Client: The target is the response regulator NasT from Butyrivibrio: MANVVVAFAKDTDSGNFKNILVRRGFNVAAVCNSGAQALTAMENLGNGVIVCGYRLGDMICEELAADLPSYFQMLLIASPSKLEEVDLPENVISLQTPLQTDVLVSTLNMMLEGVSRKRRKSRENNKRERTEKEKETIRKAKELLMERHKMTEPEAHHYLQKCSMDSGTGIVEAAEMIISLNSV

The starting binder is a nanobody: QVQLVESGGGLVQAGGSLRLSCAASGFFPFILTAWWYRQAPGKEREWVAAIRWLRGSTWYADSVKGRFTISRDNAKNTVYLQMNSLKPEDTAVYYCNVRVLDLGLRRLSYWGQGTQVTVSA

The predicted pose of the binder on its target:
């Protein structure tokens, strides 16, 4: 089930959006007032959409968008004047106030389907047969982690899987980065 | 332990350019994102630019779009900020920040010490 996180600086805004979305059948997994809270909440959720305002208690939406976990997108709710000031990255869609509930619901459904589809495609790519070069790259990265940091092979494998998930890349790409960061 | 060292700051006339560097040393955990922030005297620290390390996606604050470019060199474990068309309001201490996935599977953040950029009229 795809997750919705609600994050607004004012409790009243967060409460209003939570109530609207829960009434419309969305899984609101967290309600937050800061970007730090939102990032923590999303860390353990596989995919979803964060619905948020322009400024949170500790950061603005651009900062949050740059640090979103993989398979999360942002739905930014802001006034037209605020939206004129924002150049939206690929992982952000905006809706301007005053907001119609049906527009919110339809946009959010579209985004949730999109992140679910992207995650399924990534999982299908990870199931493909690996070349011998790719297998060697993964092995080299694990060996480096095991030798340098006294990891067991299962621990090194789990670390690589987490790197892949959190970076939104395949495990081979994550392995290449581990090797590169530690070859100097 | 991870160490970040910024360089490339200095005094420059308005309209000029500077290139900031932030080099990582020591064993470096998996880098997720790299960032530049700045803080002018008497003002709050503000975000300037960010890059996702592997995917290369970039984001910029509106005040610097079109003038500043963030990049990284994976072989050198270095993040850069190319600053063009500098204005007096760009005067600040510039800090690099990297966010990593540590070996204990926690997301951690490391900061450099900062480098001064001063833009004269």
């Amino acid at each position: 089930m795809a997750n919705v996180v609600v994050a607004f600086a004012k409790d009243t805004d967060s409460g209003n959006f939570k109530n609207i979305l829960v009434r419309r059948g969305f899984n609101v997994a967290a309600v937050c007032n800061s970007g730090a809270q939102a990032l923590t909440a999303m860390e353990n959720l596989g995919n979803g959409v964060i619905v948020c305002g322009y400024r949170l208690g500790d950061m603005i939406c651009e900062e949050l968008a740059a640090d979103l976990p993989s398979y999360f997108q942002m739905l930014l709710i802001a006034s037209p004047s605020k939206l004129e000031e924002v150049d939206l990255p690929e992982n952000v869609i905006s809706l301007q106030t005053p907001l119609q509930t049906d527009v919110l619901v339809s946009t959010l459904n579209m985004m949730l389907e999109g992140v679910s589809r992207k995650r399924r495609k990534s999982r299908e790519n990870n199931k493909r047969e690996r070349t011998e070069k790719e297998k060697e790259t993964i092995r080299k990265a694990k060996e480096l982690l095991m030798e340098r940091h006294k990891m067991t092979e299962p621990e090194a494998h789990h670390y690589l899987q987490k790197c892949s998930m959190d970076s939104g890349t395949g495990i081979v790409e994550a392995a290449e980065m581990i090797i590169s960061l530690n070859s100097v | 332990q991870v160490q970040l060292v910024e360089s490339g700051g200095g005094l420059v006339q308005a309209g000029g350019s500077l290139r900031l560097s932030c080099a990582a040393s020591g064993f470096f955990p998996f880098i997720l994102t790299a960032w530049w922030y700045r803080q002018a005297p008497g003002k709050e620290r503000e975000w300037v630019a960010a890059i996702r390390w592997l995917r290369g996606s970039t984001w910029y604050a509106d005040s610097v779009k079109g003038r500043f470019t963030i990049s990284r060199d994976n072989a050198k474990n270095t993040v850069y900020l190319q600053m063009n068309s500098l204005k007096p309001e760009d005067t600040a201490v510039y800090y690099c920040n990297v966010r990593v996935l540590d070996l204990g599977l926690r997301r951690l953040s490391y900061w450099g010490q900062g480098t001064q950029v001063t833009v004269s009229a």

Where does it sit?

Consultant: It spans a mostly helical site. One side is acidic, with target E62, E63 and D67; the other offers target Y159, C163, M177 and L181, a largely nonpolar patch bordered by D166. Numbering runs sequentially along each chain, without an antibody scheme. All structures and outcomes here are computed predictions, not measurements.

Client: What does the first step, L108->K in CDR3, do? The leucine has no stable target contact.

Consultant: Predicted binding is essentially unchanged. Lysine finds no partner either, and the starting design remains the running best.

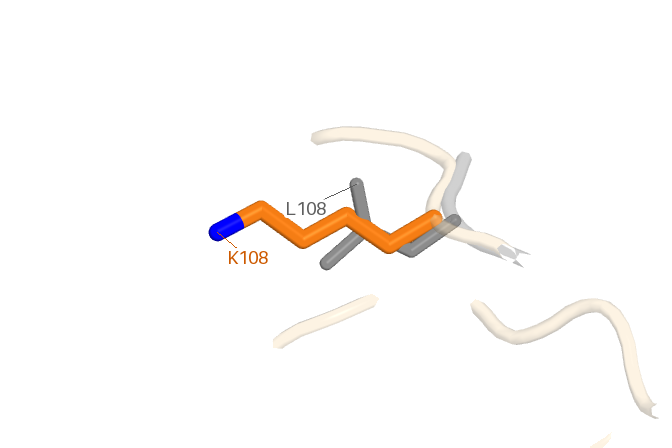
L108->K, with the old side chain gray and the new one orange; target residues, blue in close-ups, are too distant to appear here. Only one of the repeated predictions is pictured each time, with dashes for its possible hydrogen bonds; the description keeps to bonds found in a majority of the models.

Client: And R107->F? That CDR3 arginine forms a salt bridge with target D166.

Consultant: It is predicted to impair binding severely. Phenylalanine lies against target E43 and D166, but a nonpolar ring probably suits these acids poorly. R107 stays.

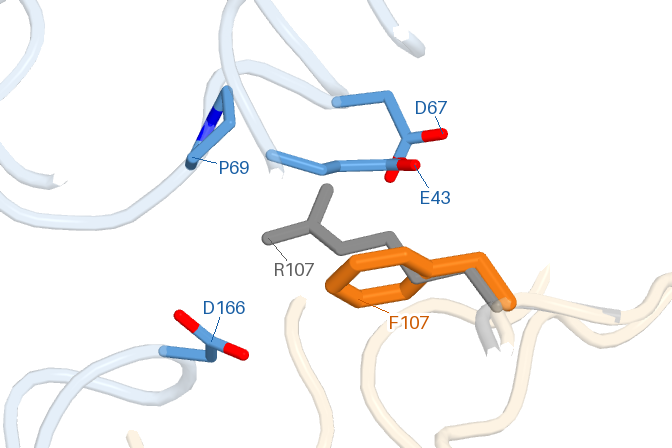
R107->F beside target E43, D67, P69 and D166.

Client: In CDR2, L54 rests against target T169, E173 and M177. What about L54->K?

Consultant: The mutation is predicted to impair binding greatly, so leucine stays. No reliable pose emerges to explain why, though a charge may be unwelcome beside the methionine.

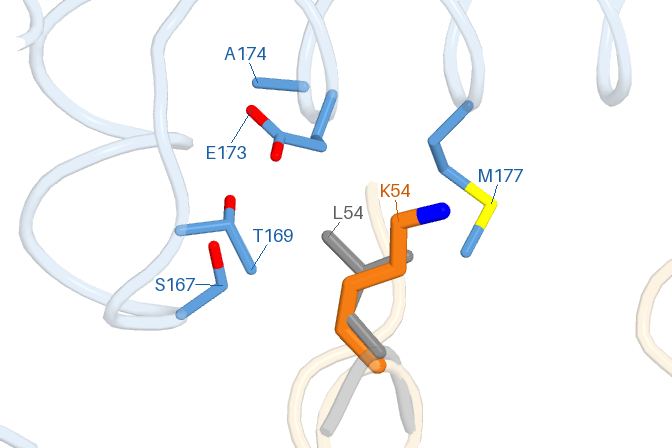
L54->K with target T169, E173 and M177.

Client: What about F30->I in CDR1? The ring contacts target C163, S167, A174, M177 and I178, while its backbone hydrogen-bonds to Y159.

Consultant: This is predicted to impair binding. Isoleucine keeps the backbone bond and reaches target Y159 and L181, but loses S167 and A174. The ring probably fills this hollow better, and is retained.

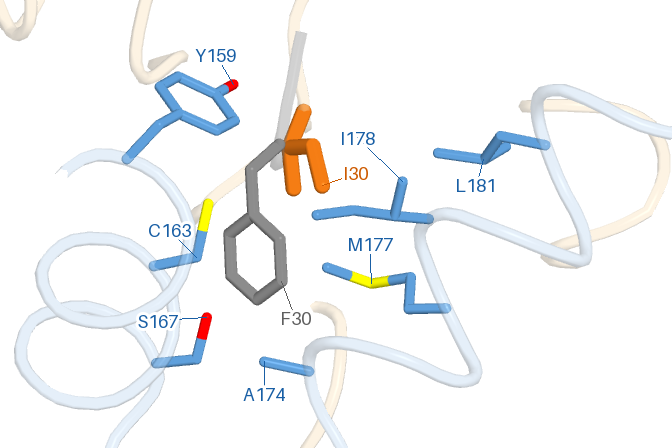
F30->I among target Y159, C163, S167, A174 and M177.

Client: L32, in the same loop, leans on target D166 and S167. How does L32->R fare?

Consultant: It is predicted to improve binding and joins the running best. Arginine forms salt bridges with target D67 and D166 and hydrogen-bonds to the D67 backbone. Its long, positive side chain likely helps by linking both sides of the site.

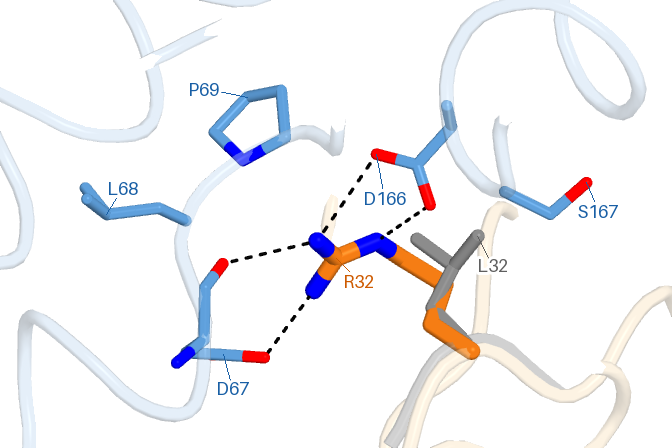
L32->R with target D67, D166 and S167.

Client: And P29->F? The proline only grazes target Y159, I178 and L181.

Consultant: This step is predicted to improve binding, so F29 is carried forward. The ring merely brushes target Y159 and L181, while binder W59 gains a hydrogen bond to target N91. Local contacts explain little; replacing proline may let CDR1 settle differently.

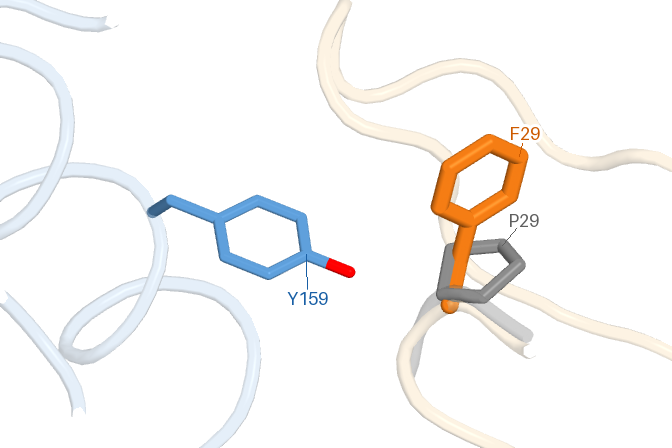
P29->F near target Y159.

Client: What about W35->K together with D102->M? W35 lies against target E63, A66 and D67, and D102 skims target Y159.

Consultant: Together they are predicted to impair binding, and neither is kept. K35 forms a salt bridge with target D67, but binder R32 loses its own to that residue, and binder R107 loses its bridge to target D166. This step cannot separate the two mutations.

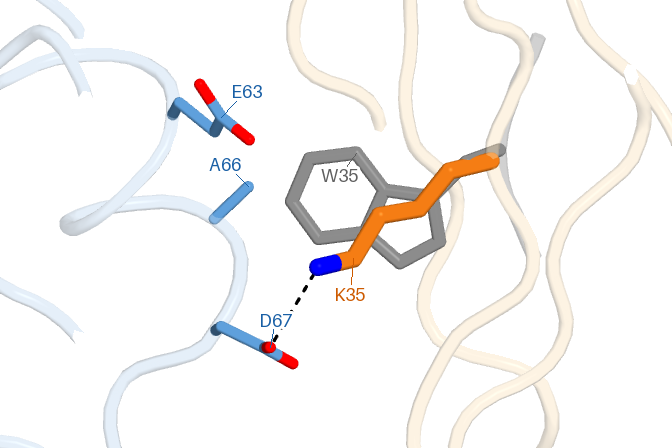
W35->K, one of the paired mutations, with target E63, A66 and D67.

Client: And W35->K alone, replacing the same tryptophan contacts?

Consultant: That too is predicted to impair binding and is dropped. Lysine again pairs with target D67, which apparently cannot make up for losing the ring's broad contact with the helix.

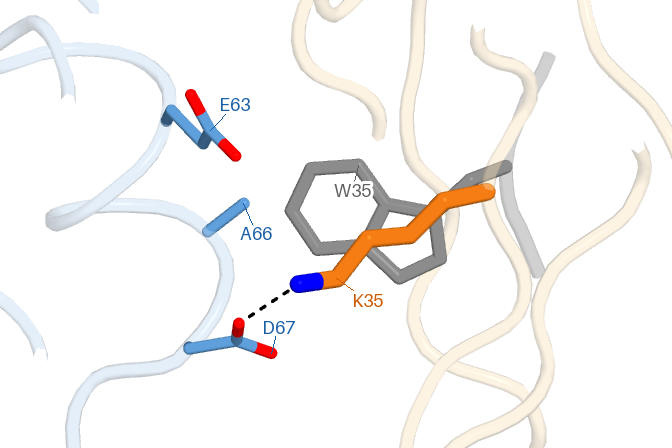
W35->K alone, with target E63, A66 and D67.

Client: In the running best, F27 has only a glancing contact with target L181. What does F27->Q do?

Consultant: It is predicted to impair binding sharply, so F27 stays. Glutamine holds no steady contact, binder I31 loses target M177, and binder R32 loses its bond to the target D67 backbone. The ring may support the shape of CDR1.

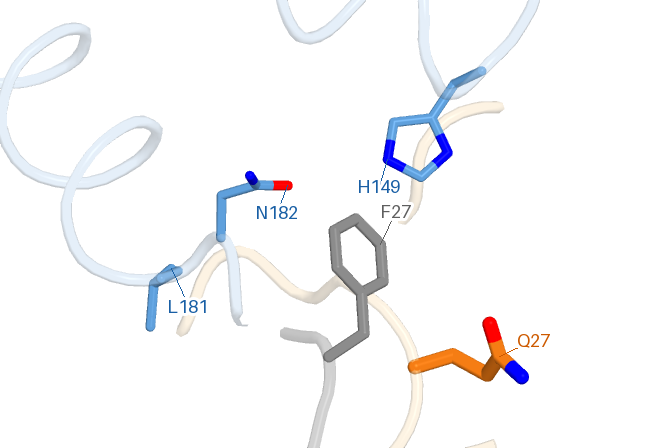
F27->Q near target H149, L181 and N182.

Client: Its neighbour F28 brushes target L181 and N182. What about F28->M?

Consultant: Binding is predicted to stay about level, and F28 remains. Methionine settles against target H149, suggesting that another bulky, nonpolar group can serve here.

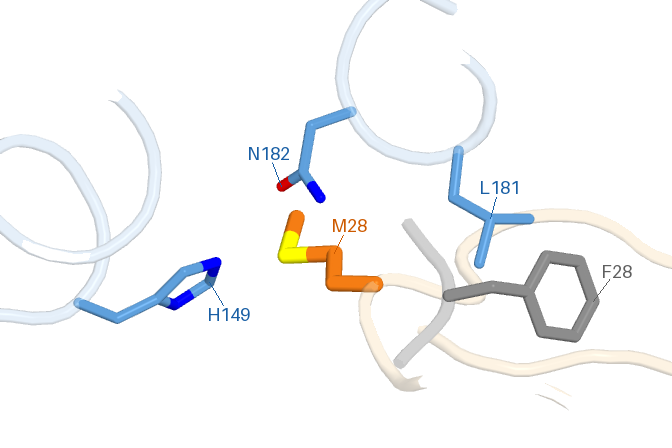
F28->M with target H149, L181 and N182.

Client: How about W35->H, where tryptophan covers target E63, A66 and D67?

Consultant: The prediction is for little change in binding, so W35 stays. Histidine only grazes target A66 and D67, while binder W59 gains contact with target A65. Given the lysine result, a flat ring may matter more here than size.

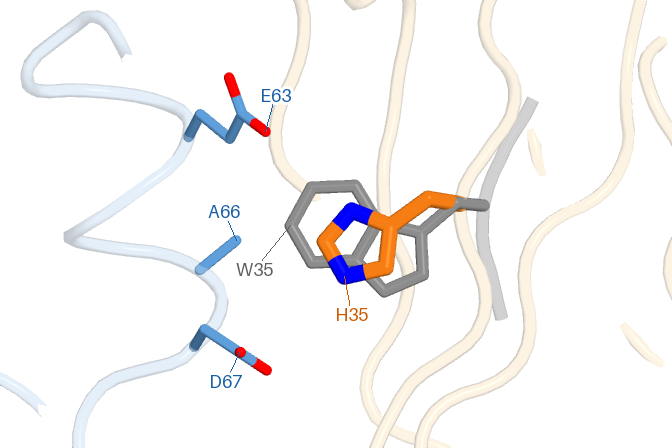
W35->H beside target E63, A66 and D67.

Client: A50 in CDR2 just reaches target A66. What happens with A50->G?

Consultant: Removing the methyl is predicted to impair binding. Glycine has no stable contact, and although binder R99 gains a salt bridge to target E63, binder W47, W59 and K65 each lose an interaction. Alanine, which is kept, may brace these neighbours.

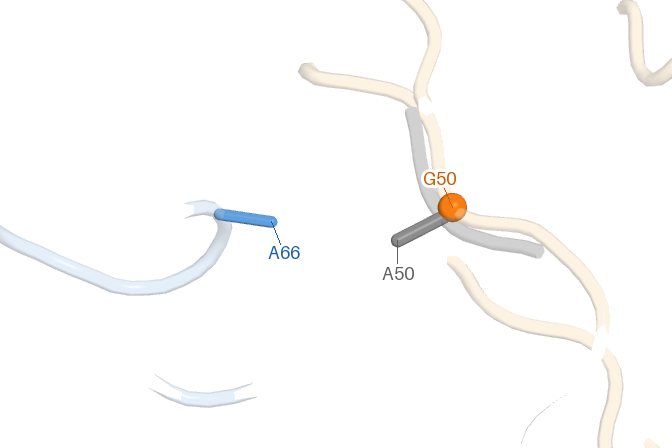
A50->G near target A66.

Client: And D102->I, where aspartate lightly touches target Y159?

Consultant: It is predicted to impair binding heavily and is discarded. Isoleucine also just skims target Y159, but binder L103 loses target H149 and binder L105 loses target Y159, even as CDR1 gains contacts. Branching near the backbone may distort CDR3; the unbranched methionine added no obvious penalty to W35->K.

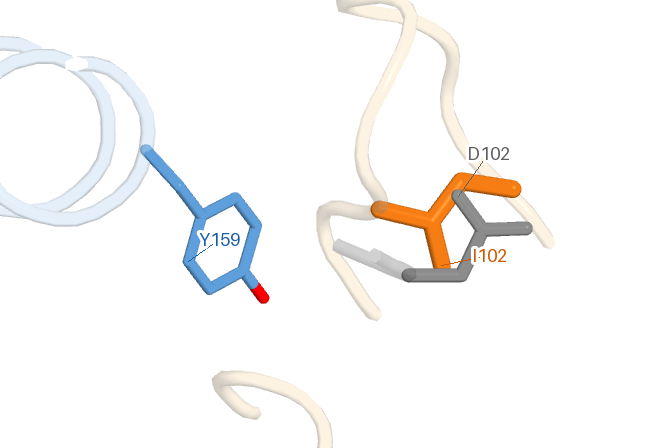
D102->I beside target Y159.

Client: R55 in CDR2 hydrogen-bonds to the backbone of target G168 and contacts T169. What about R55->V?

Consultant: Predicted binding hardly moves, and R55 stays. Valine loses the bond and only brushes target S167 and T169, so that bond seems dispensable.

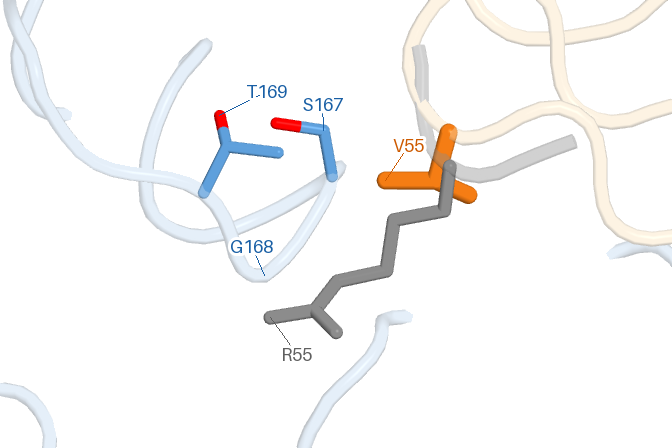
R55->V with target S167, G168 and T169.

Client: What of I31->L with L105->G? I31 sits against target M177 and L181, and L105 against target Y159 and K162.

Consultant: The pair is predicted to improve binding, and both enter the running best. L31 keeps the same partners, while G105 only grazes target K162. Binder L101 gains contact with target D166, and binder R107 trades its bridge to that residue for hydrogen bonds to target T40 and E43. Glycine may let CDR3 rearrange, or leucine may fit better; neither can be credited alone.

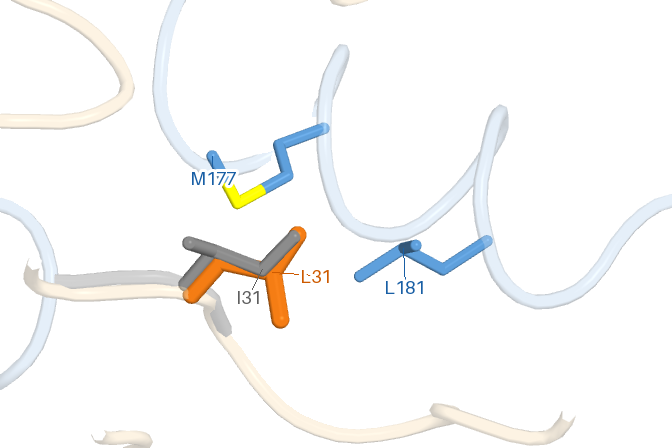
I31->L, one of the paired mutations, with target M177 and L181.

Client: F29 now lightly touches target H149, Y159, I178 and L181. What does the reversal F29->P do?

Consultant: Restoring proline is predicted to impair binding, so F29 stays. Proline grazes the same residues except target H149. Binder F27 gains contacts, but binder F28 loses target H149 and binder L103 loses target Y159, again suggesting an effect on loop shape.

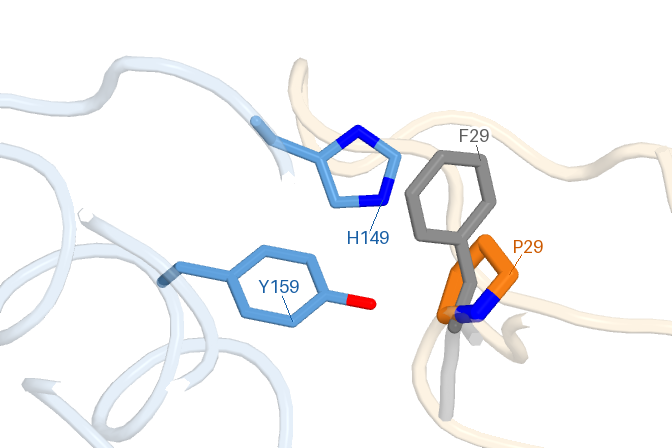
F29->P near target H149 and Y159.

Client: And F27->G, with the ring still just reaching target L181?

Consultant: This is predicted to impair binding markedly and is not kept. Glycine makes no steady contact, and binder F28 loses its backbone hydrogen bond to target N182. As with glutamine, CDR1 probably loses internal support.

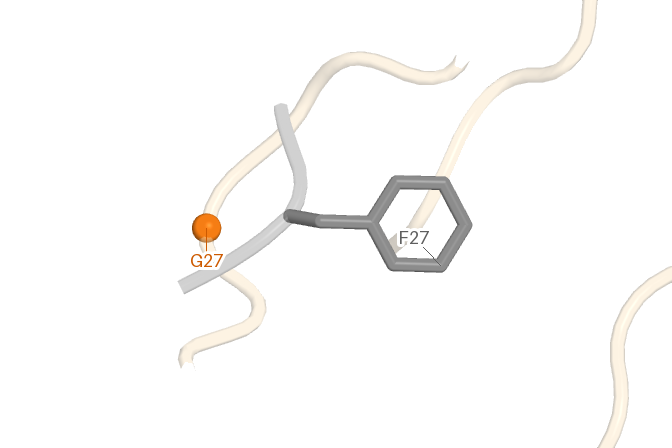
F27->G, with no target residue near enough to draw.

Client: Which design is best overall?

Consultant: The one carrying P29->F, I31->L, L32->R and L105->G. Together these are predicted to improve binding greatly over the start, with a confidently modelled interface. Its sequence is: QVQLVESGGGLVQAGGSLRLSCAASGFFFFLRTAWWYRQAPGKEREWVAAIRWLRGSTWYADSVKGRFTISRDNAKNTVYLQMNSLKPEDTAVYYCNVRVLDLGGRRLSYWGQGTQVTVSA

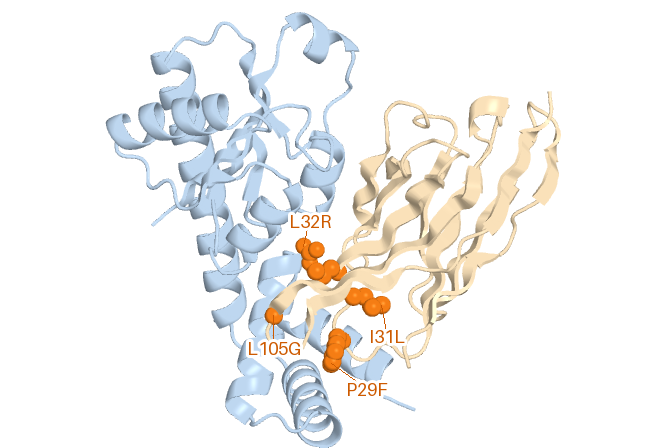
The final complex, with the target pale blue, the binder pale orange and the side chains that differ from the start as orange spheres.

Client: So what does this target want from a binder?

Consultant: The predictions favor nonpolar side chains around target M177: phenylalanine at binder position 30 and leucine at 54, with another aliphatic residue at 31. They favor arginine at binder 32, between target D67 and D166, and at binder 107, near target E43. Binder 35 prefers a ring despite its acidic surroundings. Binder W47, R52, W59, R99, L101 and L103 also line the modelled interface, though no step tests them.

Residues with little direct contact matter too: the predictions favor keeping binder F27, F29, A50 and D102, while 28, 55 and 108 each tolerate the one substitution tried. Avoid lysine at binder 35 or 54, phenylalanine at 107, isoleucine at 30 or 102, proline at 29, glycine at 50, and removing the ring at 27.